The binder covered a surface of acyl-coenzyme A thioesterase 13 from Pentapetalae where an exposed strand edge ran beside helices bearing aromatic and acidic side chains.

Target sequence: MKKNPREHLRVTEQDTDRVTRLTIPPQPSEAHHSFYEDFTLQGIRVDRFQPGSISCSFTVPPRLTDRNGNMAVGAIANLVDEIGATVVHEKDAPMNVSVDMSIAYVSTAKLNDELEISAKLLGGKGFVKGTLVVLKNKTTGEVIAEGRHSLFCRTRSRI

Starting minibinder, 75 residues: MKHITINFGGMSADDIVKAAKKVVKEYLKKRKEKGDKKAKFSAPMLQDLLELAEDSKDNLREVQKIFLFIYFFAQ

Here is the predicted structure of the unmutated complex.
Amino acid sequence: MKKNPREHLRVTEQDTDRVTRLTIPPQPSEAHHSFYEDFTLQGIRVDRFQPGSISCSFTVPPRLTDRNGNMAVGAIANLVDEIGATVVHEKDAPMNVSVDMSIAYVSTAKLNDELEISAKLLGGKGFVKGTLVVLKNKTTGEVIAEGRHSLFCRTRSRI
Amino acid sequence: MKHITINFGGMSADDIVKAAKKVVKEYLKKRKEKGDKKAKFSAPMLQDLLELAEDSKDNLREVQKIFLFIYFFAQ
């Protein structure tokens, strides 16, 4: 982003129209997350984090429910993706890439339900690591969903 | 109970962007034809996400995350 200020600050007619109908707030290039990630993650609380595992709490917010008040399939899938990836990430390593993901939707979560979202490294072979993410209702212990996610990691598997 | 599986094996960032465009096109078509009032996201929002994916093709993981967001919220 080293354009001269005149070029950098210019707003075309097309960009003006897009801004006035903006459905996703712009983010600075140095932002930690893109808006679509923040849409999912806002409200996440990390309760415990250690090598190969993480446990989070999450209260189901209105923005992540369907019109029946059930937590959206997309919200669950994106939490599996984002939280699962954290347990294979090595500090200062290049970003990992997904190989495959499989999600079982066992039951539903409702608006305002308090969830435990846990992830653990299952193991790996070569550069591929497998993870398990489980969403549970904290109050009832009911399993909401289970996601398995394999990632290609630039560091060798430790198993 | 529902199972969903996504396999990115062998897919380039360009392949994934093309798949995301198809998902958005089909979603918007169903939305217009059925008068679907269950739509979570507006057409401009989905187009902005496709533009972000196109601009992010040098980062495969970023393209994958954008696709997963689009695909699963379009369900």
């Amino acid at each position: 982003m080293k354009k001269n200020p005149r070029e950098h600050l210019r707003v075309t007619e097309q960009d003006t129209d897009r801004v006035t109908r903006l459905t996703i707030p712009p983010q600075p290039s140095e932002a930690h997350h893109s808006f679509y990630e923040d849409f999912t993650l806002q409200g996440i609380r990390v309760d415990r984090f250690q090598p190969g595992s993480i446990s989070c709490s999450f209260t189901v917010p209105p923005r992540l429910t369907d019109r029946n008040g059930n937590m959206a399939v997309g919200a669950i899938a994106n939490l599996v993706d984002e939280i699962g990836a954290t347990v294979v990430h090595e500090k200062d390593a290049p970003m990992n890439v997904s190989v495959d993901m499989s999600i079982a939707y066992v039951s539903t979560a409702k608006l305002n339900d308090e969830l435990e979202i846990s992830a653990k490294l299952l193991g790996g072979k070569g550069f591929v690591k497998g993870t398990l993410v489980v969403l549970k209702n904290k109050t009832t212990g009911e399993v909401i969903a289970e996601g398995r996610h394999s990632l290609f990691c630039r560091t060798r598997s430790r198993i | 109970m529902k199972h969903i599986t996504i396999n990115f094996g062998g897919m380039s960032a360009d392949d994934i962007v093309k798949a995301a465009k198809k998902v958005v096109k089909e979603y918007l078509k169903k939305r217009k034809e059925k008068g679907d009032k269950k739509a979570k996201f507006s057409a401009p929002m989905l187009q902005d996400l496709l533009e972000l994916a196109e601009d992010s093709k040098d980062n495969l993981r970023e393209v994958q995350k954008i696709f997963l967001f689009i695909y699963f919220f379009a369900q």

The binder's first strand paired with target residues V99 to Y105, while its third helix lay across target Y36, F39 and D81. All structures and outcomes here were computed, reflecting a prediction model's assessment of each interface, and none was measured. Each candidate was made from and compared with the baseline, the best design so far.

Q64E was predicted to be strongly deleterious. In the binder's third helix, Q64 had hydrogen-bonded to the backbone of target S98, and the candidate could not be placed reliably. Glutamate keeps the shape but cannot donate a hydrogen bond, which may explain the loss.

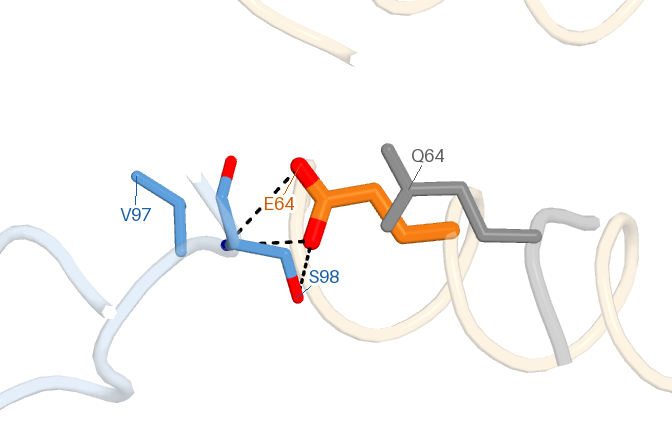
Q64E is shown near target V97 and S98, with the old side chain gray, the new one orange and target residues blue. These views use one predicted model apiece and draw its polar contacts as dashes; the discussion ignores those that don't recur across predictions.

K65E ranked worse. The lysine, also in the third helix, had rested against target Y36 and formed a salt bridge with target E37. No dependable complex emerged, plausibly because reversing the charge removed that attraction.

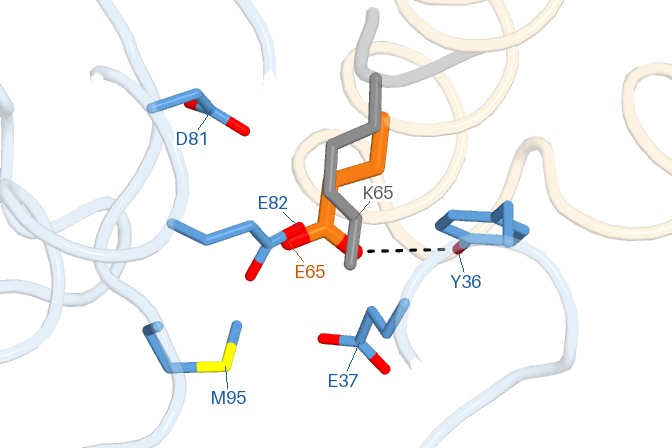
K65E is shown with target Y36, E37, D81 and E82.

For F8W/K65Y, the predicted effect was strongly negative. Binder F8, in the loop after the strand, had touched target S98 and paired backbones with V99. Tyrosine could not preserve the salt bridge of binder K65, but the binding mode was uncertain and neither substitution could be blamed alone.

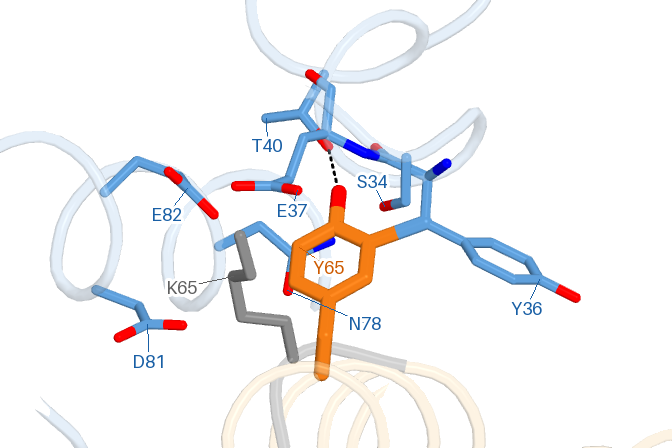
K65Y appears among target Y36, E37, N78 and E82.

R61K/F69L was predicted to bind worse. In the binder's third helix, K61 kept the salt bridge to target D81 and the hydrogen bond to S98, but lost arginine's contacts with target M95 and N96. Binder L69 still met target Y36 and F39 and added F35. Losing either the broad guanidinium group or the aromatic ring may have loosened the fit.

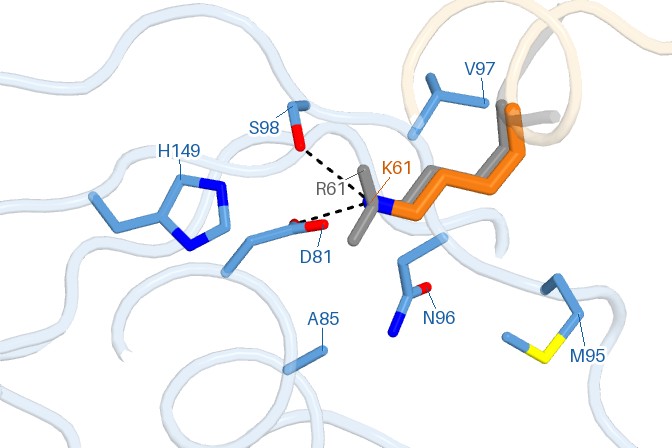
R61K is shown with target D81, M95, N96, V97 and S98.

F69K ranked far worse. The binder's phenylalanine had nestled against target Y36 and F39, and with lysine the placement became unreliable. A charged, flexible chain was probably a poor match for these rings.

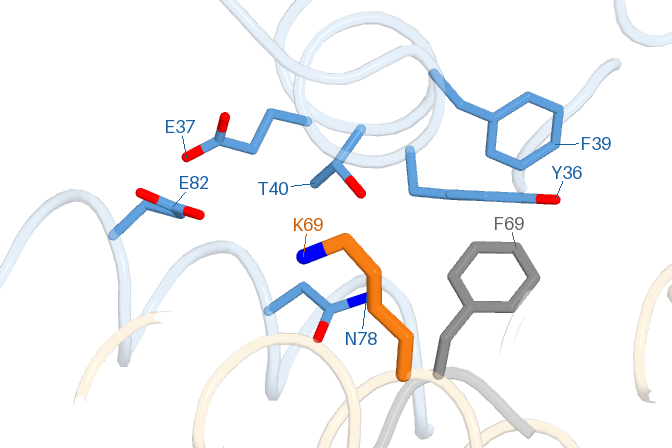
F69K appears beside target Y36 and F39.

Q64L was predicted to be highly damaging, and it yielded no trustworthy complex. Leucine, like glutamate, lacks a side-chain donor for the backbone of target S98. Together the two candidates suggested that binder position 64 needed the amide itself.

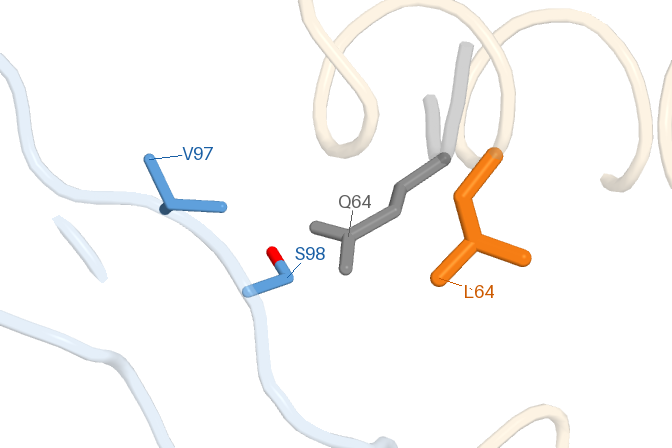
Q64L is shown beside target V97 and S98.

K2N was predicted to be neutral and was not kept. This binder strand position retained its backbone hydrogen bond to target Y105, though it no longer leaned on that residue. Backbone pairing can survive a change of side chain, which may account for the tolerance.

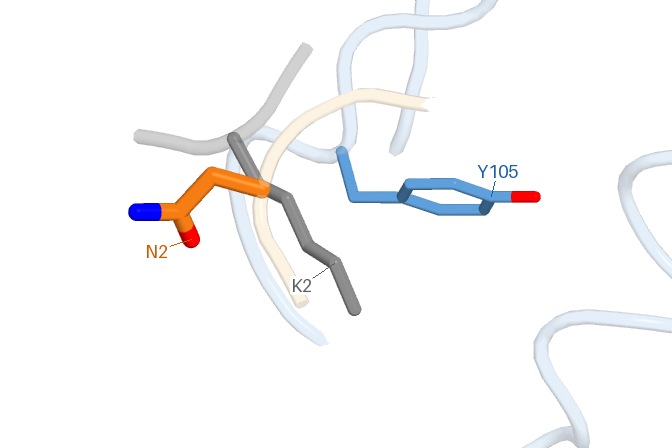
K2N appears next to target Y105.

The predicted effect of K38Y was negative. K38, in a binder loop, had only grazed target R67, yet the candidate had no well-defined placement. So faint a contact did not explain the result.

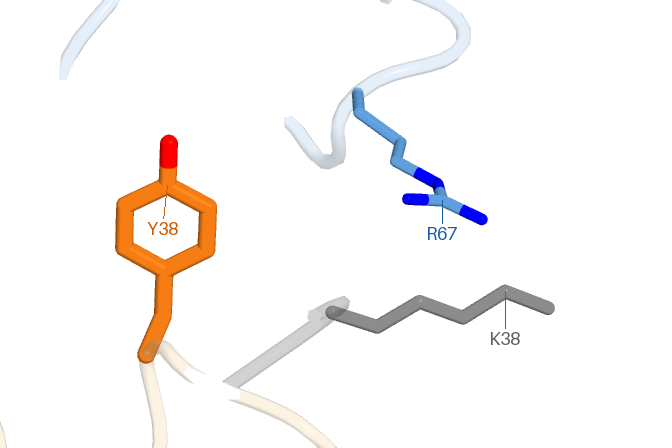
K38Y is shown near target R67, with the candidate overlaid on the earlier design's pose.

K65L was predicted to bind far worse, and its position on the target was uncertain. Leucine offers a nonpolar surface for target Y36 but no charge for E37. As with glutamate and tyrosine here, the missing positive charge was a plausible cause.

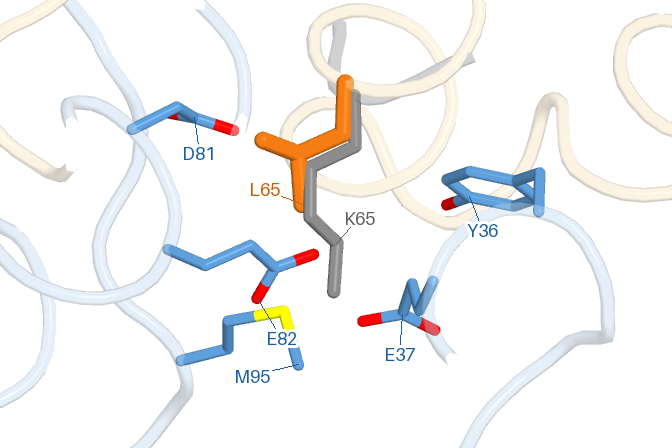
K65L, superimposed on the earlier design's pose, is shown with target Y36 and E37.

I4Q/I6V ranked better and became the baseline. Both binder strand positions kept their backbone bonds, to target I103 and M101 respectively, and Q4 added a hydrogen bond to target Y105. Elsewhere, binder N7 reached target D100 and binder F72 reached target M101, while binder T5 lost its bond to target S102. A polar partner for the tyrosine may have helped, as may the smaller valine, but neither was tried alone.

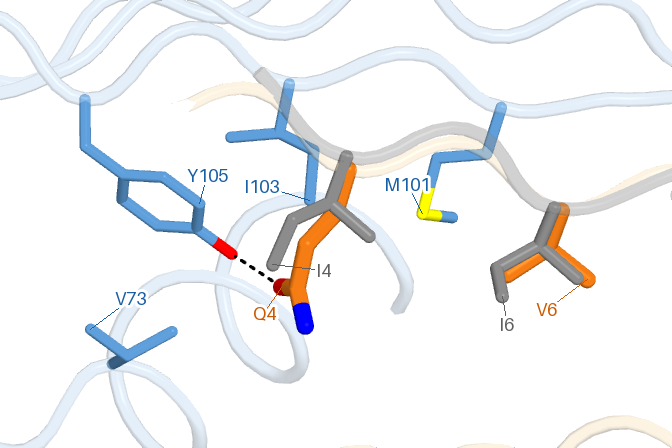
I4Q/I6V is shown along target M101, I103 and Y105.

M1Y/F69Y was predicted to be severely deleterious. Binder M1 had lain against target Y105 and V106, and binder F69 against target Y36 and F39. An added hydroxyl might not suit that aromatic patch, but with paired substitutions and no reliable structure, the cause stayed open.

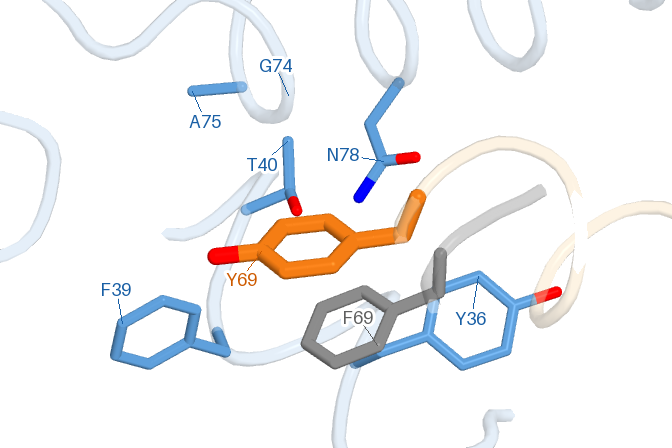
F69Y appears with target Y36, F39 and N78.

F41I/R61M ranked much worse and gave no convincing arrangement. Binder loop residue F41 had contacted target F39, while binder R61 had bonded to target D81 and S98. Methionine cannot form arginine's salt bridge, although removing the ring at position 41 could also have mattered.

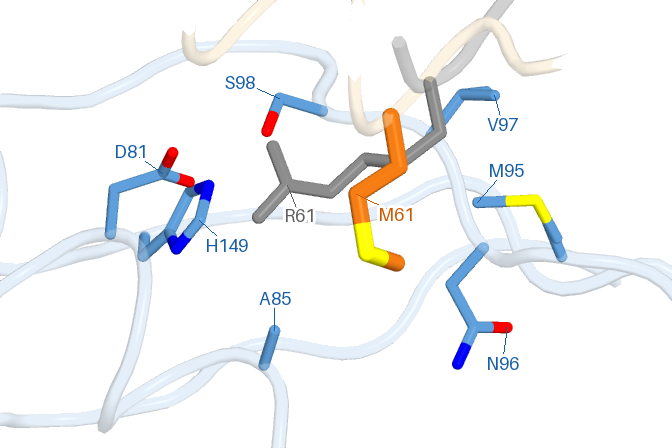
R61M is shown among target D81, M95, V97 and S98.

F72I was predicted to bind worse. In the binder's third helix, isoleucine still touched target G74 and A77 but no longer M101, and binder N7 and L49 also lost contacts. The longer reach of phenylalanine probably helped it span the target's helix and strand.

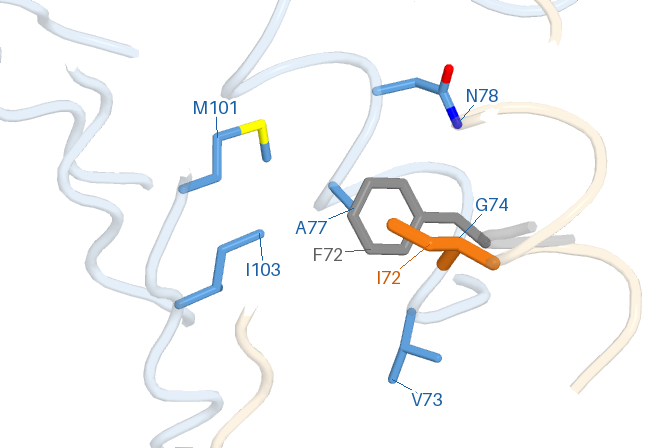
F72I is shown with target G74, A77 and M101.

A39G was predicted to be beneficial and was carried forward. Neither alanine nor glycine at this binder loop position made a lasting contact with the target, so contacts did not explain the gain. Glycine may have let the loop adopt a more comfortable conformation.

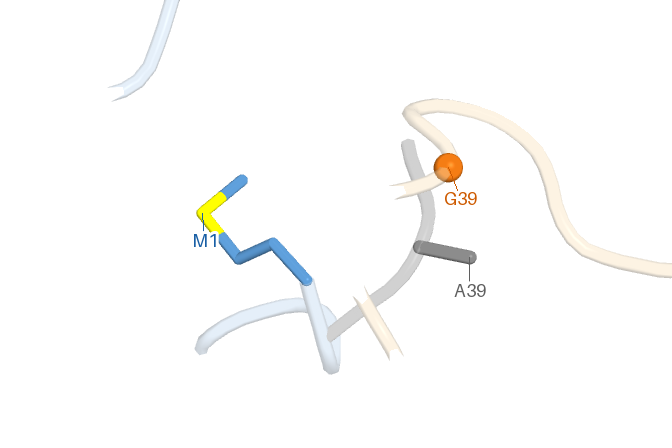
A39G is shown with target M1, the old binder overlaid on the new pose.

For K2L/L68I, the predicted effect was positive, and both substitutions joined the baseline. Binder L2 preserved the backbone bond and packing with target Y105, while I68, in the third helix, stayed against target D81 and M101. Binder F69 gained packing with target N78, and binder F72 lost touch with target G74. A subtle improvement in shape was possible, but neither substitution could be credited alone.

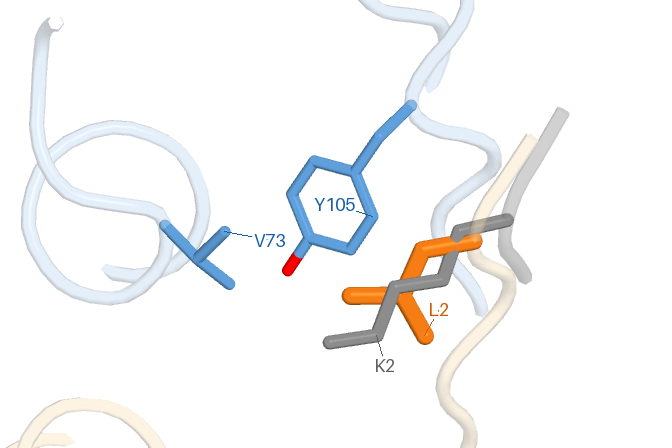
K2L appears with target V73 and Y105.

L60I/K65F was predicted to be very damaging, with no credible placement. Binder L60 had touched target V97 from the third helix, and its share in the result was unknown. Phenylalanine removed the charge that paired with target E37, as had every other replacement of binder K65.

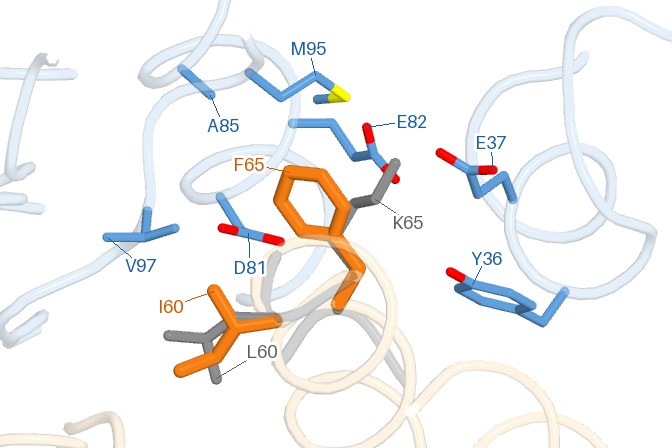
L60I/K65F, laid over the earlier design's pose, is shown with target Y36, E37 and V97.

F69R ranked far worse. Arginine hydrogen-bonded to target T40 and the backbone of Y36, but gave up contact with F39, and binder E62 and K65 lost their interactions with target Y36. The new polar bonds apparently could not make up for the lost aromatic packing.

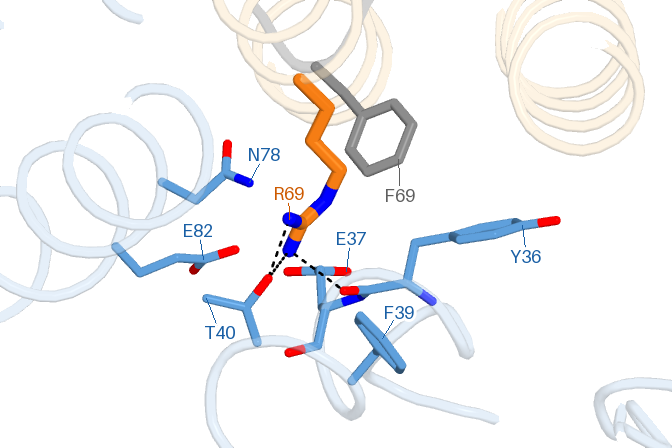
F69R is shown among target Y36, E37, F39 and T40.

V6M/F69M was predicted to bind much worse. Binder M6 kept its backbone bond to target M101 but lost valine's packing there, and binder M69 touched target Y36 and N78 but not F39. The missing F39 contact echoed F69R, although either substitution could have contributed.

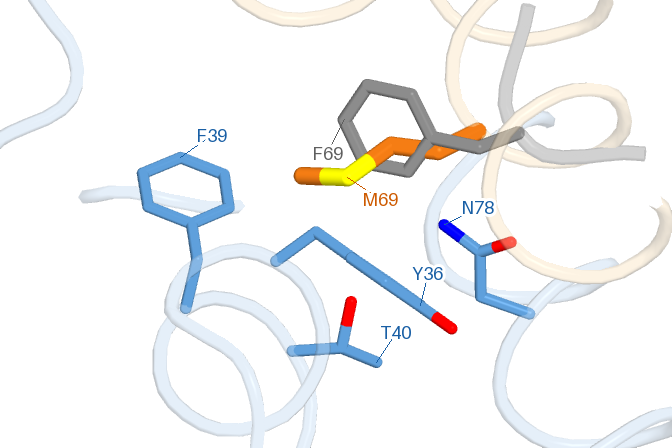
F69M appears beside target Y36, F39 and N78.

The best design combined K2L/I4Q/I6V/A39G/L68I. It ranked far better than the start, and its interface was predicted with confidence.

Final sequence: MLHQTVNFGGMSADDIVKAAKKVVKEYLKKRKEKGDKKGKFSAPMLQDLLELAEDSKDNLREVQKIFIFIYFFAQ

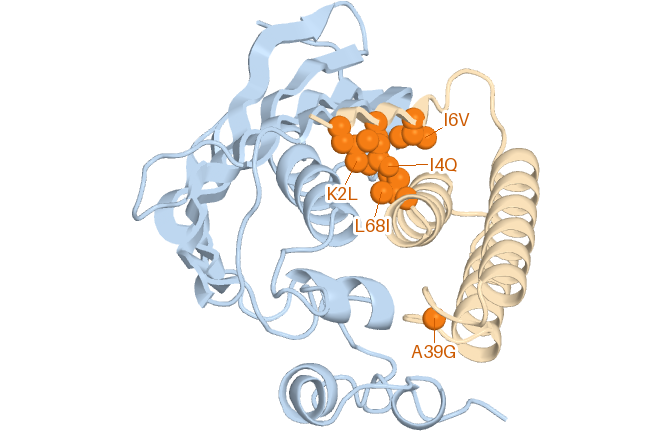
The whole final complex is shown with the target pale blue, the binder pale orange and side chains that differ from the start as orange spheres.

The predictions favored a binder strand paired with the target's edge from V99 to Y105, with room for side-chain changes: glutamine at binder position 4 together with valine at 6, and leucine at 2 together with isoleucine at helix position 68. They also favored glycine at binder loop position 39.

The binder's third helix was more demanding. Its preferred residues were R61 for target D81 and the neighboring strand, the Q64 amide for the backbone of target S98, a positive K65 for target E37, F69 for target Y36 and F39, and F72 to reach target M101. The predictions argued against removing the donor at 64 or the positive charge at 65, shortening 72, or replacing the plain aromatic ring at 69, most clearly with a charged side chain.